Editing a helical minibinder against a DUF177 domain protein

The target is a DUF177 domain-containing protein from Puniceispirillum: MPVFSLTAELAADSIKPDATYRCKIIPSEAEIDMLLTRFDYIAVNDLVAELKIRKVARECWDVHGRLTASVVQSCVVTGEPLAESVDFTIEERYVRFFDESTSVEVDLDGVEPLKNGFIDLGEMVMQSLALAVTAWPRATDANEYVELEPVKRDHPFVGLAAIKQPNDKN

The starting binder, 84 residues long: ERERERERERDRRRRRARREREEEEEEEQARELLRRMTKAYIERHPGESPEEIQSAAKRWAHKIERNLERRREERELRRELEEQ

Modelled complex:
Amino acid sequence: MPVFSLTAELAADSIKPDATYRCKIIPSEAEIDMLLTRFDYIAVNDLVAELKIRKVARECWDVHGRLTASVVQSCVVTGEPLAESVDFTIEERYVRFFDESTSVEVDLDGVEPLKNGFIDLGEMVMQSLALAVTAWPRATDANEYVELEPVKRDHPFVGLAAIKQPNDKN
Amino acid sequence: ERERERERERDRRRRRARREREEEEEEEQARELLRRMTKAYIERHPGESPEEIQSAAKRWAHKIERNLERRREERELRRELEEQ
């Protein structure tokens, strides 16, 4: 099974009609650093995407995969590092051309255009990771701990209107 | 009796306010995620036109929205299990 970095692209026409193409995507150190910077992660460890790609119809390809990783982010409340295990199922469908004139088809999820006849496997893995990682990392019920005191009992409805500045409205 | 009624009303308002804050936070985080995904895409594809970038961003926004709905459904299920 070939192993590639996030630069991986697959020529869609290289996939035989009744065969399954298999590969792994493992980011390089530089690509990990890029992910940390772009998504504000503290660490990404053991990231592997195992992919199976097959042609399912004329000009249509399916990608099925499993993305696993350990991601560390800062808690939004305390700033402490929080580790999360990612085990995400990748399901994507690629078509050679995407019809821009049909807004309803743009709303159909899981359909991506080829780029110059290629499936951009690296981009797909990065998107999958971003979706799989909890965007709101909190220490175990950290928000709940902050709210267990009188705030839940004594605060009026005003706090909603002033989320950025809750103290401006008493 | 009137004091108990006022307490129930405050509890309902407090629960509604918490849900609204939670939803606002999720929407802010979803917008931030879309910004980060779009920025990462532009950096990997410096020659793409604004139209291609916008098309990609619309597809990501849709994926983010479905993920947000899934998370809300999971949160509702968790609340139901805790009431058992």
């Amino acid at each position: 099974m070939p192993v590639f970095s996030l630069t991986a692209e697959l020529a869609a026409d290289s996939i035989k009609p009744d065969a399954t193409y298999r590969c792994k995507i493992i980011p390089s150190e530089a690509e990990i650093d890029m992910l940390l910077t772009r998504f504000d992660y503290i660490a990404v460890n053991d990231l592997v995407a195992e992919l199976k790609i097959r042609k399912v119809a004329r000009e249509c390809w399916d990608v099925h995969g499993r993305l696993t990783a350990s991601v560390v982010q800062s808690c939004v409340v305390t700033g402490e590092p929080l580790a999360e295990s990612v085990d995400f199922t990748i399901e994507e469908r690629y078509v050679r051309f995407f019809d821009e004139s049909t807004s309803v088809e743009v709303d159909l999820d899981g359909v991506e255009p080829l780029k110059n006849g290629f499936i951009d496997l690296g981009e797909m893995v990065m998107q999958s990771l971003a979706l799989a990682v909890t965007a709101w990392p909190r220490a175990t019920d950290a928000n709940e701990y902050v709210e267990l005191e009188p705030v839940k009992r004594d605060h009026p409805f005003v706090g909603l209107a002033a989320i950025k500045q809750p103290n401006d409205k008493n | 009796e009137r004091e108990r009624e006022r307490e129930r009303e405050r509890d309902r308002r407090r629960r509604r306010a918490r849900r609204e804050r939670e939803e606002e936070e999720e929407e802010e985080q979803a917008r931030e995620l879309l910004r980060r995904m779009t920025k990462a895409y532009i950096e990997r594809h410096p020659g793409e036109s604004p139209e291609e970038i916008q098309s990609a961003a619309k597809r990501w926004a849709h994926k983010i929205e479905r993920n947000l709905e899934r998370r809300r459904e999971e949160r509702e299920l968790r609340r139901e299990l805790e009431e058992q």

The binder has two helices joined by a loop. Its first helix lies along target R38, F39, D40 and W136, its loop sits by target K115 and D120, and its second helix faces an acidic patch of target E92, D109 and E112. Target Q127 and L131 lie between the helices. All structures and binding effects here are inferred by computation, not observed. Each candidate is made from the current lead and compared with it.

The first candidate is L33N + K63Q + R71L. Binder L33 grazes target A130, and binder R71 rests against target W136. Binder K63 forms salt bridges with target E92 and E112, hydrogen bonds to Q127 and touches L131. The predicted binding call is a large loss. No reliable bound arrangement emerges, so there are no new contacts to read. Removing the charge that faces the acidic patch is a plausible cause, though either of the other edits could contribute. The starting design remains the current lead.

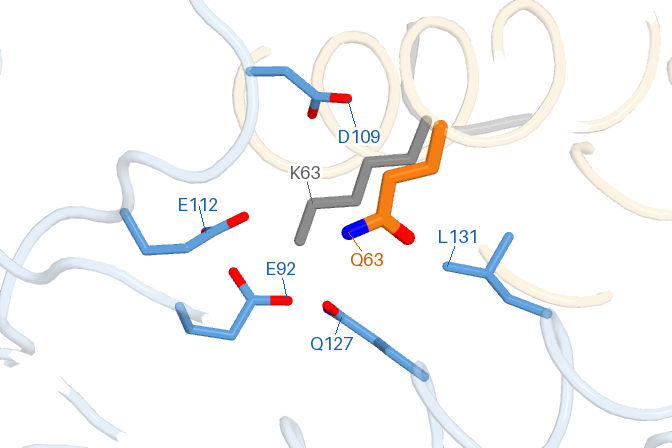
K63Q near target E92, E112 and Q127, with the variant overlaid on the earlier pose, the old side chain gray, the new one orange and target residues blue. Only one of the repeated predictions is pictured each time, with dashes for its possible hydrogen bonds; the discussion ignores those that don't recur across predictions.

Next is H45Y, in the binder's loop, where the histidine hydrogen bonds to target D120. With this variant, the binder is predicted to bind more tightly. Tyrosine keeps a hydrogen bond to D120 and also lies against both D120 and target K115. The binder settles a little differently, bringing its Y41 against K115 too. The larger ring probably helps by covering the hydrocarbon part of the lysine while still offering a donor to the aspartate. H45Y is carried forward.

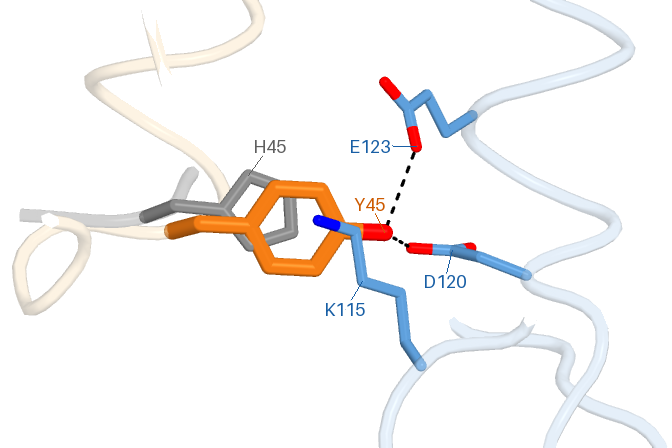
H45Y with target K115, D120 and E123.

R44Y changes the end of the first helix. Binder R44 hydrogen bonds to the backbone of target L6, pairs with D120 and leans on E123 and M126. Following this edit, the binder should bind about as tightly as the current lead. The tyrosine sits against target M34 and R38 instead. Binder M37 and A40 gain contact with target L131 and F39, respectively, while binder R36 loses its salt bridge and Y41 lets go of target K115. The gains and losses may roughly cancel, and the edit is not kept.

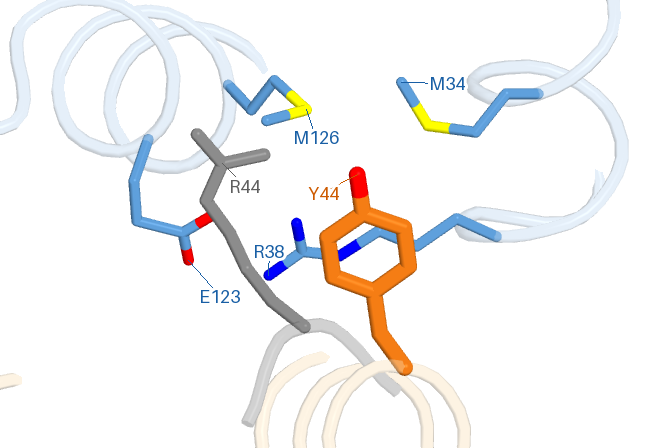
R44Y with target M34, R38, E123 and M126.

Q54M alters a second-helix residue that makes no consistent contact with the target. The computed call is no change. Methionine finds no partner either, which probably explains the result, although a small repositioning lets binder W60 hydrogen bond to target Q127. The current lead stays.

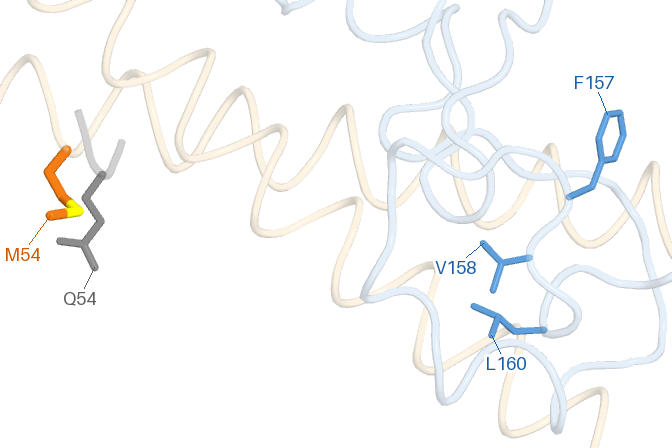
Q54M with target F157, V158 and L160.

R31K is in the first helix, where the arginine has no lasting hold on the target. With lysine in place, the binder is expected to bind as before. The new side chain is also unengaged and carries the same charge, so there is little reason for a difference. It is not retained.

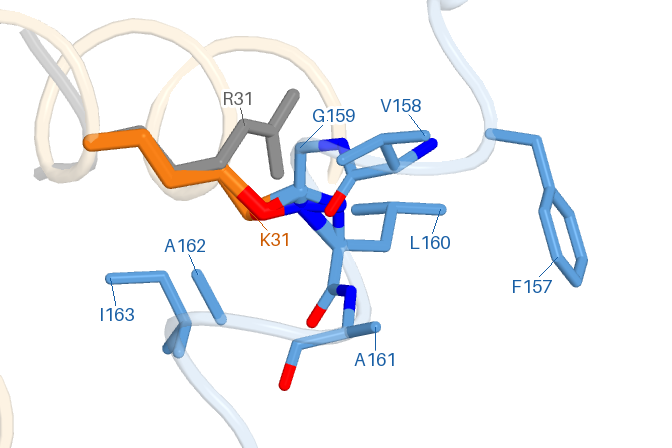
R31K with the target stretch from F157 to I163.

E28S + E32R + S55V involves both helices. Binder E28 and E32 have no regular partners, and binder S55 just brushes target F98 and E100. Following these edits, the binder is predicted to bind far less tightly, and it docks in a different way. Binder S28 hydrogen bonds to target E100, binder R32 pairs with E100 and E112 and touches P113, and binder V55 is out of contact. Making the first helix more positive may draw it toward acidic residues that the second helix had faced, though no edit is tested alone. New salt bridges need not mean a better complex, and the set is dropped.

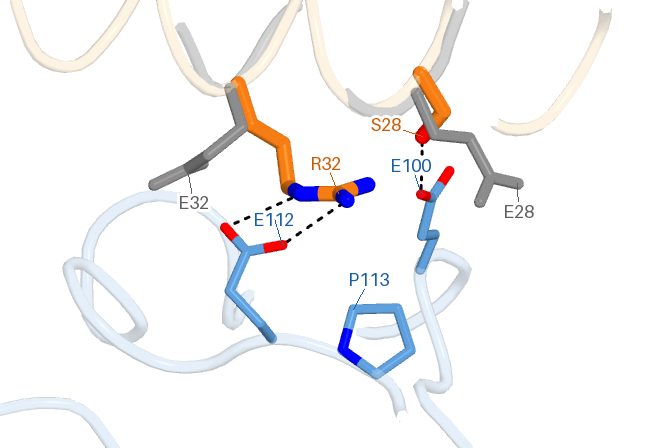
E28S and E32R with target E100, E112 and P113.

Then comes E25L + H62Y + N67E. In the current lead, binder E25 has no dependable contact, while binder H62 and N67 hydrogen bond to the backbone of target D107 and L131, respectively. The modelled binding call is a gain. Binder L25 lightly touches target R138, Y62 lies against target D109, and E67 against target L131 and W136. The first helix also closes in, with Q29, A30 and E32 meeting target R138, W136 and P137, respectively. Broader coverage of this loop seems to outweigh the lost hydrogen bonds, but the credit cannot be divided among the edits. All three join the current lead.

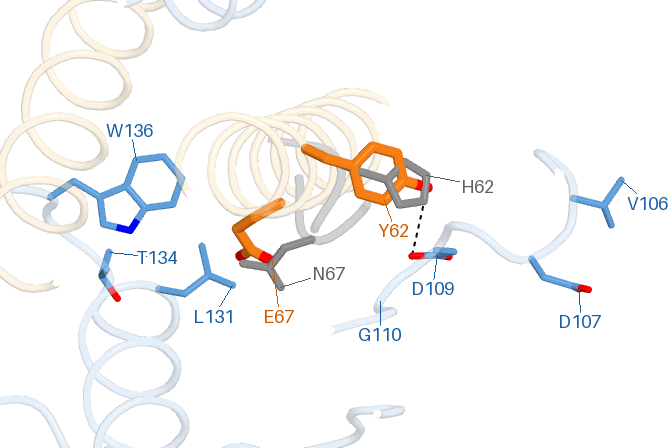
H62Y and N67E with target D107, D109, L131 and W136.

E32W + L34M + E43R falls entirely in the first helix. Binder E32 now runs along target P137, R138 and A139, binder L34 skims target L160, and binder E43 forms a salt bridge with target R38. This variant is predicted to bind much more loosely. Binder W32 only grazes target A135 and W136, binder M34 has no partner, and binder R43 hardly reaches target R38. Binder Q29, A30 and L33 lose contacts too. Facing one arginine with another is likely unfavorable, and the bulky tryptophan may fit the loop poorly. None of these edits is kept.

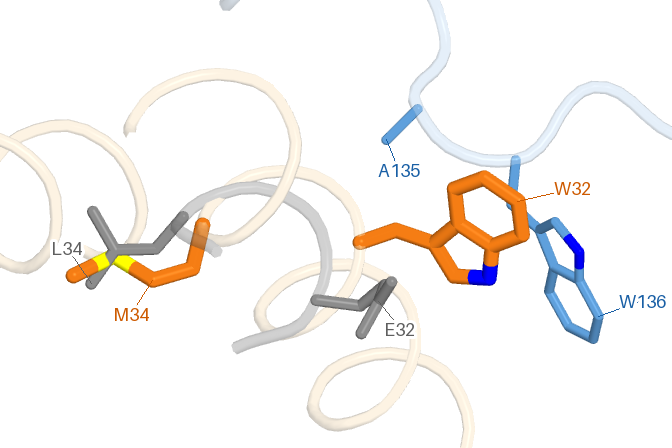
E32W and L34M with target A135 and W136.

In E27W + L33Q + L68F, binder E27 starts out unengaged. Binder L33 nestles among target F39, A130, W136 and P137, and binder L68 touches W136. After these edits, the binder is expected to bind less tightly. Binder W27 reaches target H155 and P156, Q33 hydrogen bonds to the backbone of target A130, L131 and V133, and F68 loses contact. Binder A30 and E32 also come away from target W136 and P137. Hydrogen bonds may be poor payment for losing leucine from a nonpolar pocket. That fits the earlier result with L33N, though both came with other edits. The current lead is unchanged.

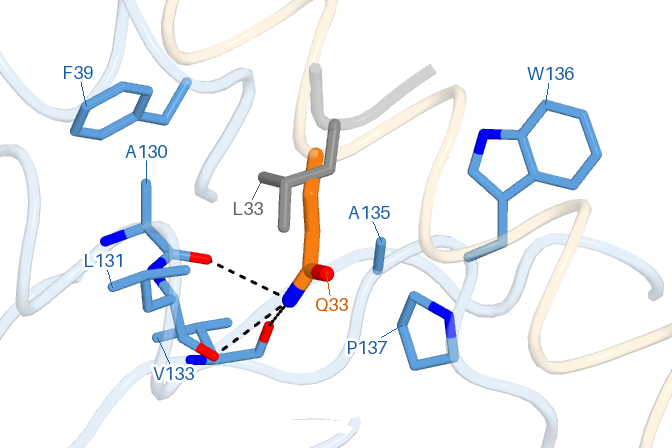
L33Q with target F39, A130, L131, V133, W136 and P137.

R36A + R44F + Q54W replaces two arginines and the unengaged Q54. Binder R36 pairs with target D40, hydrogen bonds to the backbone of R38 and R138, and lies against R38, F39 and P137. Binder R44 contacts target L6, D120 and E123. The predicted call is a large loss. Binder A36 and W54 find no partners, and F44 only brushes target M34 and R38. Since an aromatic residue at 44 and another edit at 54 were each tolerated alone, R36A is the main suspect, though those were different substitutions. The candidate is set aside.

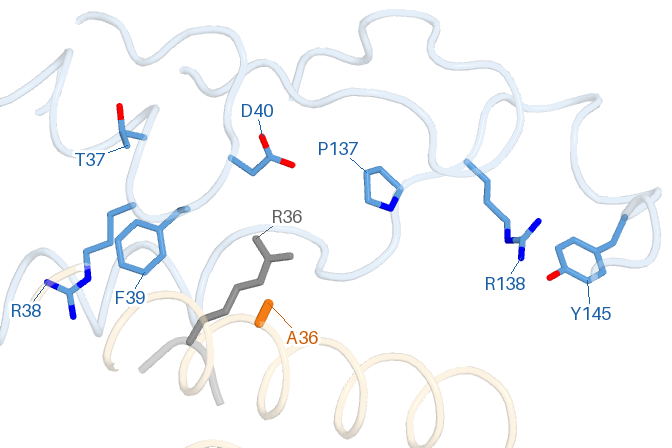
R36A with target R38, F39, D40, P137 and R138.

E48T is in the binder's loop, where the glutamate forms a salt bridge with target K115. Once it is made, the binder is predicted to bind as before. Threonine does not engage the target, but binder E52 pairs with K115 instead, which may compensate. The edit is not carried forward.

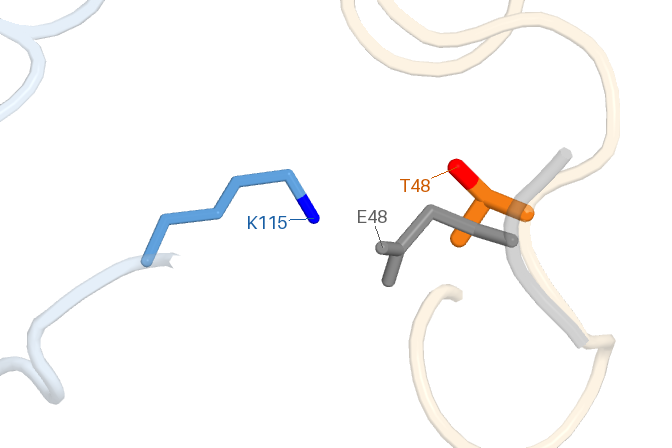
E48T with target K115.

E48L puts a nonpolar residue in place of the same salt-bridging glutamate. Following this edit, the computed binding about matches the current lead. Leucine just grazes target K115, binder Y41 loses its hydrogen bond to that lysine, and binder M37 gains contact with target F39. With both substitutions tolerated, the E48 salt bridge appears to contribute little. The current lead keeps its glutamate.

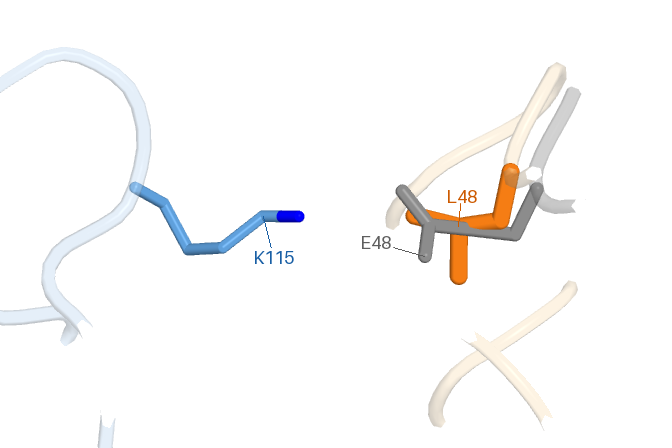
E48L with target K115.

Q29A + R31K + R36K returns to the first helix. Binder Q29 hydrogen bonds to the backbone of target W136 and touches W136 and R138. Binder R31 is unengaged, and R36 holds target D40 and the nearby backbone. The predicted binding call is no change. Binder A29 sits against target A135 and W136, and K31 remains free. Binder K36 keeps the D40 salt bridge, touches target F39 and hydrogen bonds to its backbone. This suggests that a long, positive side chain can serve at 36 without being arginine. The set is not adopted.

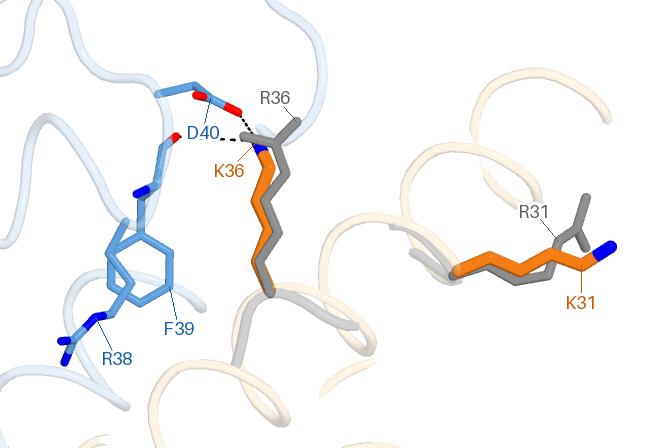
R31K and R36K with target R38, F39 and D40.

The next candidate is L34I + R36L + E65L. Binder L34 is at the edge of target L160, binder R36 has its salt bridge and backbone bonds, and binder E65 has no partner. This variant is expected to bind more loosely. Binder I34 and L65 are out of contact, L36 merely skims target R38, and binder Q29 and A30 lose contacts with target W136. Leucine can neither pair with target D40 nor donate side-chain hydrogen bonds, a likely cause that agrees with the alanine and lysine variants. The edits are discarded.

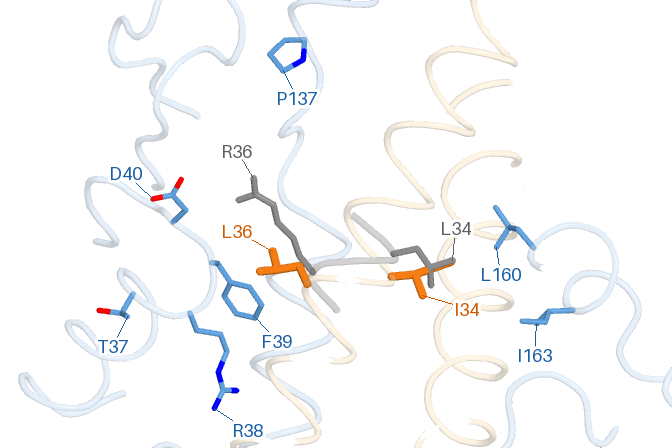
L34I and R36L with target R38, F39, D40 and L160.

W60L is in the second helix, where the tryptophan rests against target Q127. Following this edit, the binder is predicted to bind more tightly. Leucine keeps the Q127 contact. Binder M37, R44 and S55 gain contacts with target F39, M126 and E100, respectively, while binder R36 loses its bond to the R138 backbone and R44 eases off D120. The smaller side chain may let its neighbors seat better, but the contacts do not clearly explain the gain. W60L is kept.

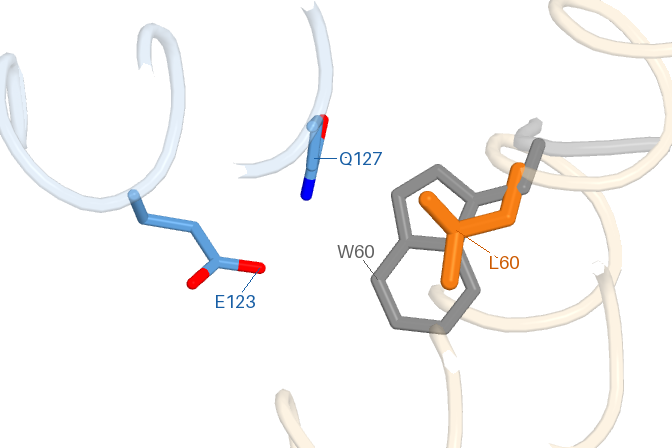
W60L with target E123 and Q127.

The best design overall is E25L + H45Y + W60L + H62Y + N67E. It has a confidently modelled interface and is predicted to bind far better than the start: ERERERERERDRRRRRARREREEELEEEQARELLRRMTKAYIERYPGESPEEIQSAAKRLAYKIERELERRREERELRRELEEQ

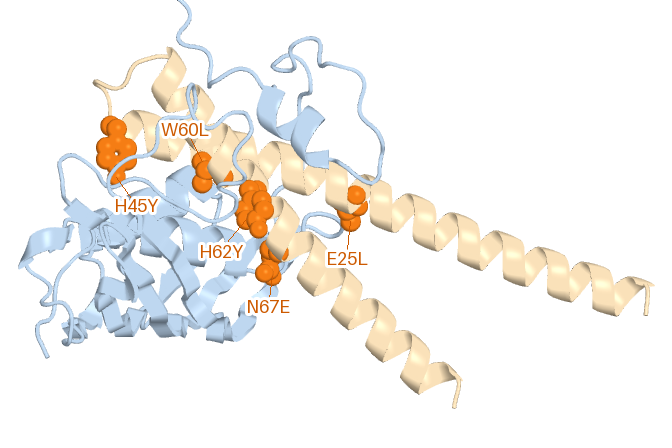
The final complex, with the target pale blue, the binder pale orange and the side chains that differ from the start as orange spheres.

For this target, the predictions favor close coverage of the surface around target F39, A130, L131, W136 and P137, supplied by binder A30, L33, M37, I64 and L68. They favor leucine over tryptophan at binder 60, against target Q127, and tyrosine over histidine at binder 45, beside target K115 and D120. Binder L25, Y62 and E67 are supported as a group.

Around that surface, the predictions favor matched charges: arginine or lysine at binder 36 for target D40, lysine at 63 for target E92 and E112, and glutamate at 43 for target R38. Binder 31, 44, 48 and 54 tolerate the single edits tried. The changes to avoid appear to be a polar residue at 33, an uncharged one at 36 or 63, arginine at 43, and arginine or tryptophan at 32, although each warning comes from candidates with several edits.